# Minibinder variants against a bacterial isoleucine patch protein

The target is a bacterial carbonic anhydrase or acetyltransferase of the isoleucine patch superfamily.

Target sequence: MIIKYIDYEPDIHESCYISETAQIIGRVKLKENANIWFGSVLRGDESYIEVGRNTNIQDNAVVHINKDMPTIIGESCTIGHSAIVHACTVGNNVLIGMGAIILDGAVIEDNVIIGAGALVPPGKTIPKNSLAVGSPCKIVRKLTEEEVKGLEESAKHYVKSSKEYKVK

Starting binder sequence: GAEERRLIAEVIRMAREVFELYAKLEPEQVADELNEKWYEFFRAVVRFEASHDLDEMRELYRKIRGLRPFMKAEFEALLRQ

The predicted pose of the binder on its target:
């Protein structure tokens, strides 16, 4: 369901897939091939949300903002099932694991994996090419080249899968 | 469906438990053999998250569930040292 907030209407590229049960409210921009899955909520009321091309927002994920604190998600990201991405900046080719929580002012740089169930505290920066796990999270190592490529392939796979859902 | 949501909830719970323990350890504390089991668990969780296929999700769930008690016991023992 696509919903206006005051005079703001979501700006959704025609190539995007939006599931029937997803809720897209207000100041939300979805770029090419972004795919928004079942039960997810993107609510851009008091600030804006931007989702880069080829990024997937999986089932029941929640993307929200704070007053004057937008949420920006880069290209080719995977926002895992039931994750919460709140008033923060996520770079490119990032995996936000299932059930992870990313809080206000956090910065997740490119090529990062945030492990399932992890908590990234307010204002924390996770540097590029890192694996961070735990609650609160700890950076435990760098990603391998294989892992970085795997993130890219997963994002591509979701784009392909979303095309199959969109046609039907 | 309901099964998919249940599997996801279970994997989140198991992954959170094991990952939180691992994050408290120093890399030196984890011997090579245990570290291989840790990577096996970690990769299974990442593959589960990327999966679009319920049969593959079931297989990965069983693998994660099977590894969880061993990983938990080993990491808890290391933290008590």
């Amino acid at each position: 369901m696509i919903i206006k907030y005051i005079d703001y209407e979501p700006d959704i590229h025609e190539s995007c897939y939006i599931s029937e049960t997803a809720q897209i409210i207000g100041r939300v921009k979805l770029k090419e091939n972004a795919n928004i899955w079942f039960g997810s909520v993107l609510r851009g009321d008091e600030s804006y949300i931007e989702v880069g091309r080829n990024t997937n927002i999986q089932d029941n994920a929640v993307v929200h903002i704070n007053k004057d604190m937008p949420t920006i998600i880069g290209e080719s990201c995977t926002i895992g099932h039931s994750a919460i991405v709140h008033a923060c900046t996520v770079g490119n080719n990032v995996l936000i694991g299932m059930g992870a929580i990313i809080l206000d002012g956090a910065v997740i740089e490119d090529n990062v994996i945030i492990g399932a169930g992890a908590l990234v505290p307010p204002g924390k920066t996770i540097p590029k090419n890192s694996l961070a796990v735990g609650s609160p999270c700890k950076i435990v190592r760098k990603l391998t080249e294989e892992e970085v490529k795997g993130l890219e392939e997963s994002a591509k796979h979701y784009v392909k899968s979303s095309k199959e859902y969109k046609v039907k | 469906g309901a099964e998919e949501r249940r599997l996801i909830a279970e994997v989140i719970r198991m992954a959170r438990e094991v990952f939180e323990l691992y994050a408290k350890l120093e890399p030196e504390q984890v011997a090579d053999e245990l570290n291989e089991k840790w990577y096996e668990f970690f990769r299974a969780v990442v593959r589960f998250e990327a999966s679009h296929d319920l049969d593959e999700m079931r297989e990965l769930y069983r693998k994660i569930r099977g590894l969880r008690p061993f990983m938990k016991a080993e990491f808890e023992a290391l933290l008590r040292q």

All structures and binding effects described here are predicted by computation, and none is measured.

## Mutant 1: isoleucine 12 to leucine, glutamate 49 to glutamine

Versus the starting design, which is the first parent, this mutant is predicted to bind about equally well. Leu12 keeps the isoleucine's contacts with target Met98 and Gly99 and also reaches Ala116. Gln49 still lies against target Gly97 and Met98, with a hydrogen bond to the Met98 backbone in place of one from its own backbone to Tyr158. Binder Arg16 loses contact with target Gly117. Side chains of similar size seem acceptable at both positions, but the parent stays.

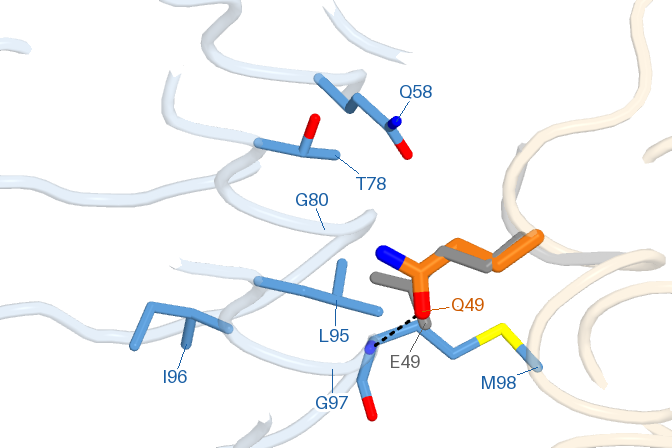
Glutamate 49 to glutamine near target Leu95, Gly97 and Met98, with the old side chain gray, the new one orange and target residues blue. Here and below, any dashes link polar atoms that lie close in one sampled model; the description keeps to bonds found in a majority of the models.

## Mutant 2: glutamate 26 to aspartate, glutamate 49 to tryptophan

The binder bearing these replacements is predicted to engage the target far less tightly than the parent does. It cannot be placed reliably, so its contacts are unknown. In the parent, Glu26 forms a salt bridge with target Lys138, and Glu49 fits against target Gly97 and Met98. Aspartate may fall short of the lysine, or the bulky indole may crowd the target loop. Neither replacement is kept.

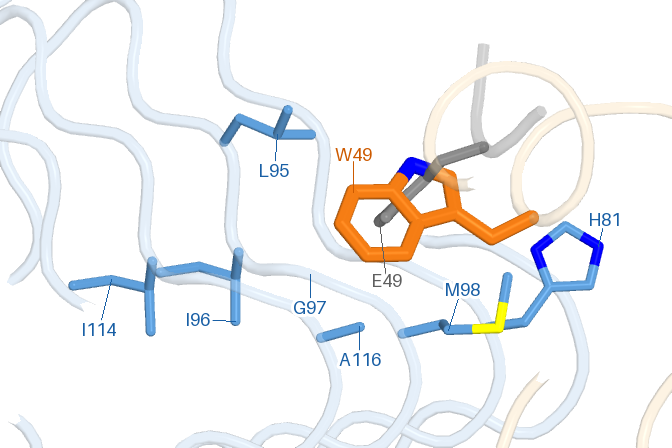
Glutamate 49 to tryptophan, with target His81, Leu95, Gly97 and Met98.

## Mutant 3: valine 46 to methionine

This mutant's computed affinity is far higher than the parent's. Val46, on the binder's second helix, only grazes target Leu95, whereas Met46 settles against both Leu95 and Ile113. The longer, flexible side chain probably fills a hydrophobic space that valine cannot reach, outweighing the lost contact between binder Tyr39 and target Arg141. This mutant becomes the parent.

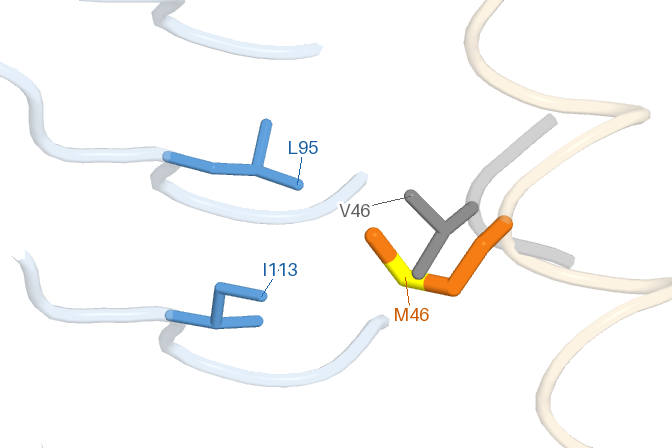
Valine 46 to methionine, with target Leu95 and Ile113.

## Mutant 4: histidine 52 to tyrosine

The Tyr52 mutant shows poorer predicted binding than the parent. His52, in a binder loop, hydrogen-bonds to His157 on a target helix and rests against both that residue and Tyr158. Tyrosine preserves the His157 interactions but loses Tyr158, a small difference that does not by itself establish the cause. His52 stays.

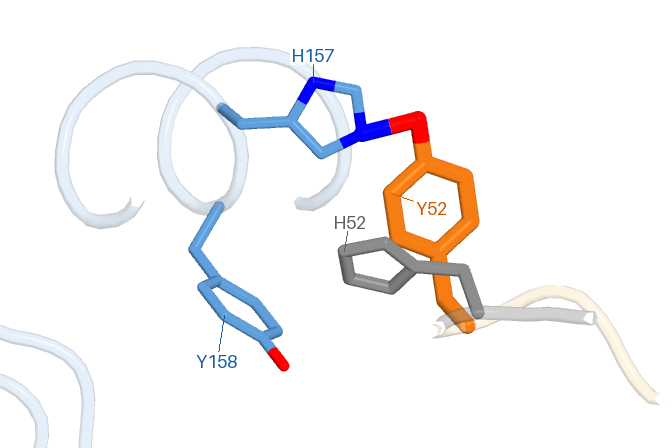
Histidine 52 to tyrosine, with target His157 and Tyr158.

## Mutant 5: tyrosine 22 to valine, glutamate 49 to phenylalanine

With these replacements in place, modelled binding is far weaker than for the parent, and no dependable complex emerges. Valine may be too short to reproduce the contact between Tyr22, on the binder's first helix, and target Val140. Phenylalanine adds bulk and cannot supply the hydrogen bond that this parent's Glu49 makes to the target Met98 backbone. Either could be responsible, and both are dropped.

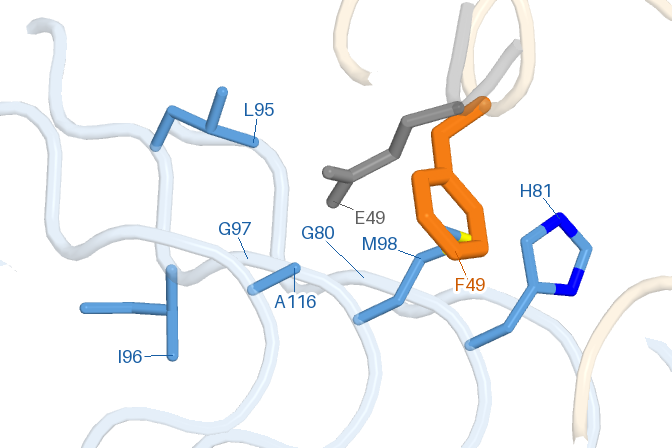
Glutamate 49 to phenylalanine, overlaid on the earlier design's pose, with target His81, Leu95, Gly97 and Met98.

## Mutant 6: glutamate 20 to aspartate, tyrosine 39 to glutamate

Taken together, these replacements are predicted to favor binding strongly. Binder Glu20 lies against target Gly134 and Ser135, while the shorter Asp20 hydrogen-bonds to the Ser135 backbone. On the second helix, Tyr39 has no lasting partner in the parent, but Glu39 forms a salt bridge with target Arg141. Both new polar interactions plausibly help, though their shares cannot be separated. This mutant becomes the parent.

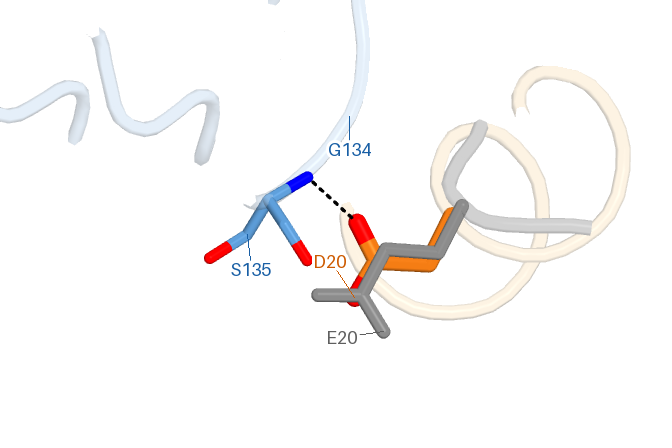
Glutamate 20 to aspartate, with target Gly134 and Ser135.

## Mutant 7: arginine 16 to leucine, glutamate 49 to leucine

Versus the parent, this mutant is expected to bind far worse, and its position on the target is unresolved. The parent's Arg16 touches target Gly117 and hydrogen-bonds to the Gly99 backbone, next to where Glu49 bonds to the Met98 backbone. Leucine side chains can make neither bond, so they may leave polar groups on this target loop without partners. The parent is retained.

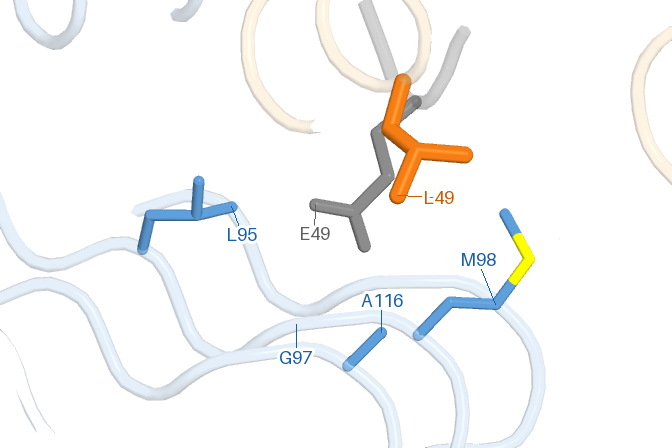
Glutamate 49 to leucine, with target Leu95, Gly97, Met98 and Ala116.

## Mutant 8: histidine 52 to tryptophan

The binder bearing Trp52 is predicted to engage the target about as tightly as the parent does. The larger ring keeps the histidine's interactions with target His157 and Tyr158 and extends to Trp37 and Ser161. There is evidently room for it, but the wider contact brings no clear gain, and His52 remains.

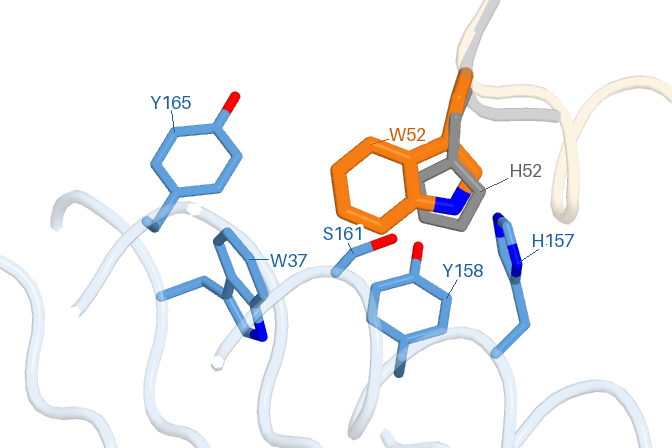
Histidine 52 to tryptophan, with target Trp37, His157, Tyr158 and Ser161.

## Mutant 9: histidine 52 to glutamine, arginine 62 to glutamate

This mutant's computed affinity is about the same as the parent's. Gln52 hydrogen-bonds to target His157 and Ser161 and stays against Tyr158, so an amide seems able to stand in for the imidazole. Position 62, on the binder's third helix, has no persistent target contact with either charge. Neither replacement is carried forward.

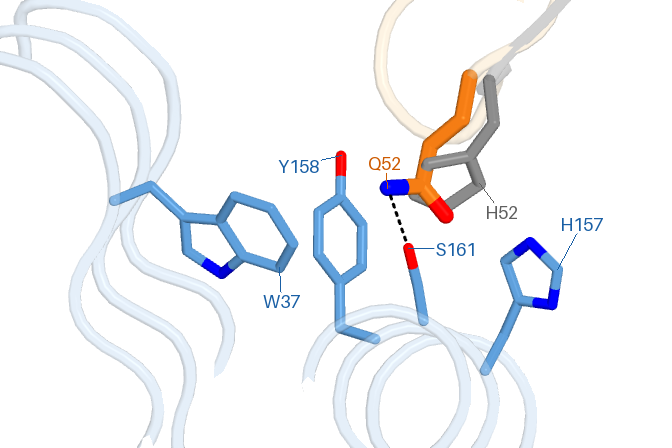
Histidine 52 to glutamine, with target His157, Tyr158 and Ser161.

## Mutant 10: histidine 52 to arginine

The Arg52 mutant shows essentially unchanged predicted binding. Arginine retains contact with target Tyr158 but gives up His157, and the salt bridge from binder Glu26 to target Lys138 also disappears. This suggests that neither the His157 hydrogen bond nor that bridge is essential. The parent stays.

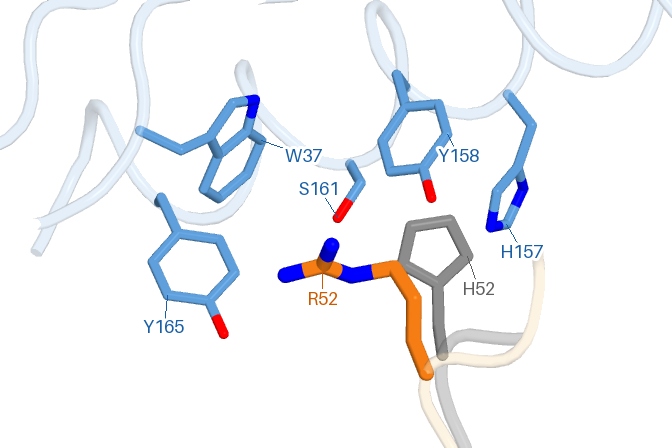
Histidine 52 to arginine, with target Trp37, His157 and Tyr158.

## Mutant 11: isoleucine 12 to histidine, histidine 52 to threonine

With this pair in place, modelled binding is weaker than for the parent. Thr52 keeps the hydrogen bond to target His157 and the contact with Tyr158. His12 occupies the isoleucine's site on target Met98 and Gly99. Elsewhere, binder Arg16 loses its bond to the Gly99 backbone, while binder Phe42 gains contact with target Ile113. A polar ring may suit the methionine surface less well than an aliphatic chain, although this mutant does not isolate that effect. Both replacements are dropped.

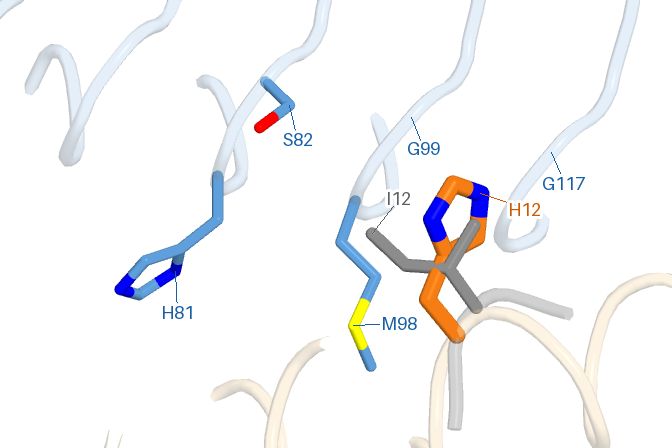
Isoleucine 12 to histidine, with target His81, Met98 and Gly99.

## Mutant 12: leucine 25 to valine, glutamate 39 to arginine

Taken as a pair, these replacements appear to disfavor binding in the prediction. Arg39 loses the glutamate's salt bridge to target Arg141, which is likely to repel another positive charge. In the binder loop, Leu25 makes a backbone hydrogen bond to target Lys138, whereas Val25 hardly reaches it. That lysine also loses its bridge to binder Glu26, though it gains contact with binder Ala23. Either site could account for the decline, and the parent stays.

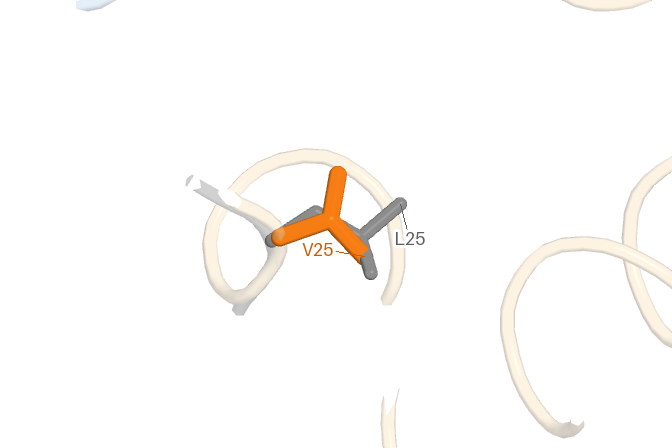
Leucine 25 to valine, with no target residue near enough to be drawn.

## Mutant 13: arginine 16 to leucine, glutamate 49 to phenylalanine

Versus the parent, this mutant is predicted to bind far worse, with no trustworthy bound arrangement. As in mutant 7, the side chains that hydrogen-bond to the target backbone at Met98 and Gly99 both become nonpolar. Alongside Leu16, an aromatic ring at position 49 seems as poorly accommodated as leucine. Neither replacement is kept.

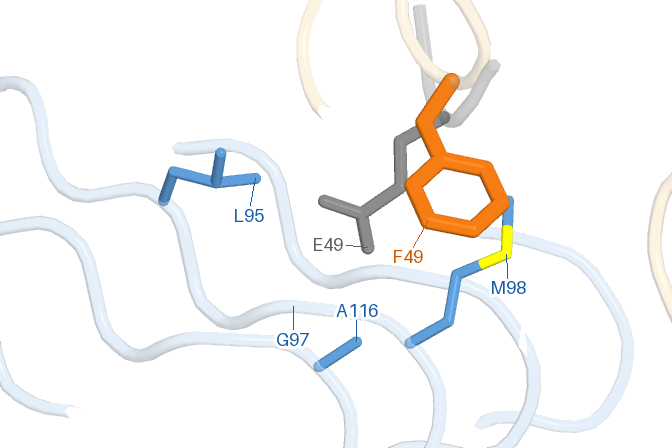
Glutamate 49 to phenylalanine, with target Leu95, Gly97, Met98 and Ala116.

## Mutant 14: isoleucine 12 to glutamate, alanine 23 to tyrosine

The binder bearing these first-helix replacements is expected to engage the target far less tightly than the parent does. Its placement is too uncertain to give new contacts. Glu12 would put a charge where isoleucine covers target Met98 and Gly99, and Tyr23 would put a large ring where a methyl group meets target Val133. Charge burial and crowding are both plausible causes. The parent is retained.

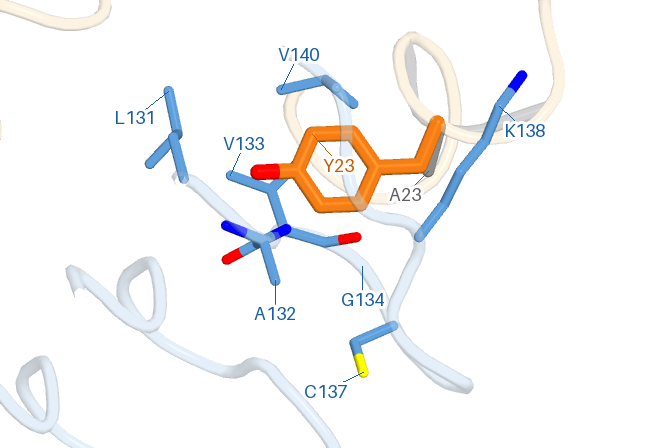
Alanine 23 to tyrosine, overlaid on the earlier design's pose, with target Val133, Lys138 and Val140.

## Mutant 15: phenylalanine 19 to tyrosine, histidine 52 to valine

This mutant's computed affinity roughly matches the parent's. Tyr19 covers target Gly115, Ala116 and Val133 just as phenylalanine does. Val52 loses target His157 and only brushes Tyr158, while binder Phe42 gains contact with target Ile113. Unless the effects offset each other, neither the added hydroxyl nor the lost histidine matters much. The parent stays.

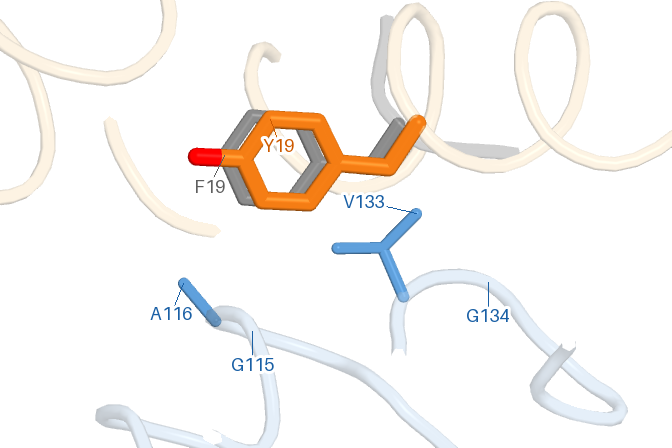
Phenylalanine 19 to tyrosine, with target Gly115, Ala116 and Val133.

## Mutant 16: phenylalanine 19 to glycine, aspartate 20 to threonine

This mutant shows better predicted binding than the parent. Thr20 keeps the aspartate's hydrogen bond to the target Ser135 backbone. Gly19 gives up the ring's packing against target Gly115, Ala116 and Val133, and only skims Val133 and Gly134. Other contacts appear: binder Ala15 meets target Ala116, binder Trp38 meets Val133, and binder Arg16 meets Ser135. The bond from Arg16 to target Gly99 and the bridge from Glu26 to target Lys138 are lost.

Glycine usually destabilizes a helix, but removing the ring may let neighboring residues settle closer to the target. Threonine may also contribute, so the credit belongs to the pair. This mutant becomes the parent.

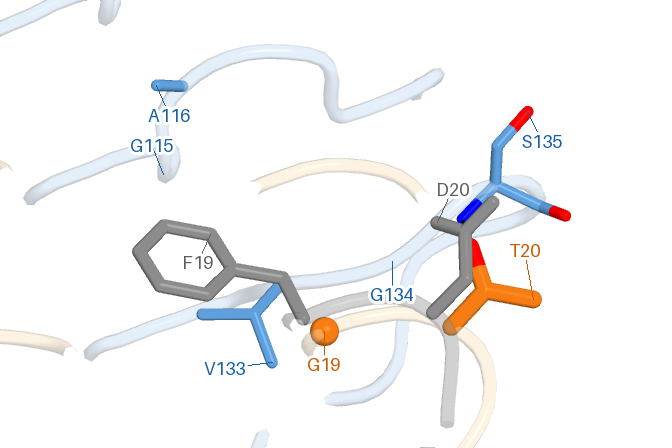
Phenylalanine 19 to glycine and aspartate 20 to threonine, with target Ala116, Val133, Gly134 and Ser135.

## Mutant 17: glutamate 26 to glutamine, histidine 52 to tyrosine

With these replacements in place, modelled binding is about the same as for the parent. Glu26 is already only marginally in touch with target Lys138, and Gln26 finds no stable partner. Tyr52 loses the histidine's contacts with target His157 and Tyr158, and binder Phe42 loses target Ile113. The contacts do not explain why tyrosine is tolerated here but unfavorable in mutant 4. The parent stays.

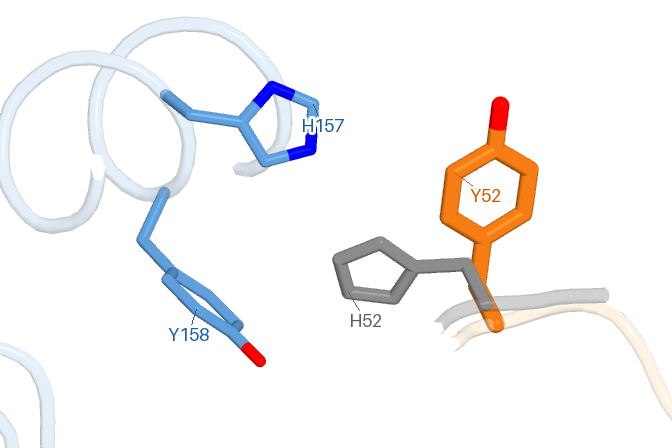
Histidine 52 to tyrosine, with target His157 and Tyr158.

## The final design and what the target asks of a binder

The best design overall is mutant 16, which is predicted to bind far better than the start and has a confidently modelled interface. It carries phenylalanine 19 to glycine, glutamate 20 to threonine, tyrosine 39 to glutamate and valine 46 to methionine.

Final binder sequence: GAEERRLIAEVIRMAREVGTLYAKLEPEQVADELNEKWEEFFRAVMRFEASHDLDEMRELYRKIRGLRPFMKAEFEALLRQ

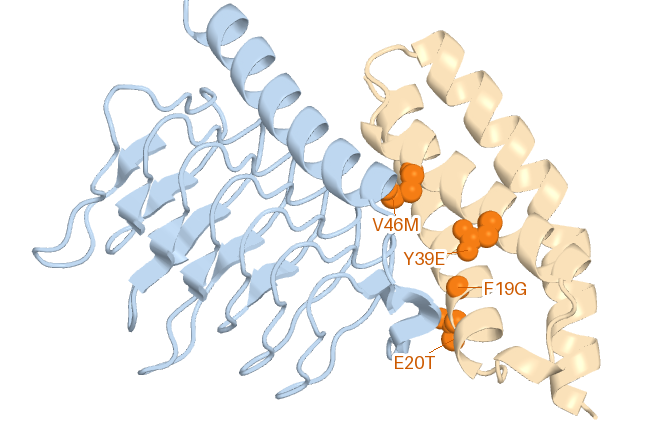
The whole final complex, with the target pale blue, the binder pale orange and the side chains that differ from the start as orange spheres.

The predictions favor hydrophobic side chains long enough to reach the target's nonpolar surface. Binder Met46 against target Leu95 and Ile113 is the clearest case, with binder Phe42 nearby on Ile113 and Leu131. Binder Val11, Ile12 and Phe48 surround target Met98, while binder Tyr22, Ala23 and Trp38 cover target Val140 and Val133.

Among polar contacts, the predictions favor an acid at binder position 39 facing target Arg141, and a short hydrogen-bonding residue at 20 for the target Ser135 backbone, best as threonine beside Gly19. Glutamate or glutamine suits position 49 against target Gly97 and Met98. These preferences all come from paired replacements. Binder position 52 accepts varied side chains, though none tried improves on histidine.

The predictions argue against bulky or nonpolar residues at binder position 49, since every mutant with tryptophan, phenylalanine or leucine there fares far worse, always alongside another replacement. More tentatively, they disfavor a positive charge at 39, a polar or charged residue at 12, leucine at 16, valine at 22 or 25, and a large ring at 23.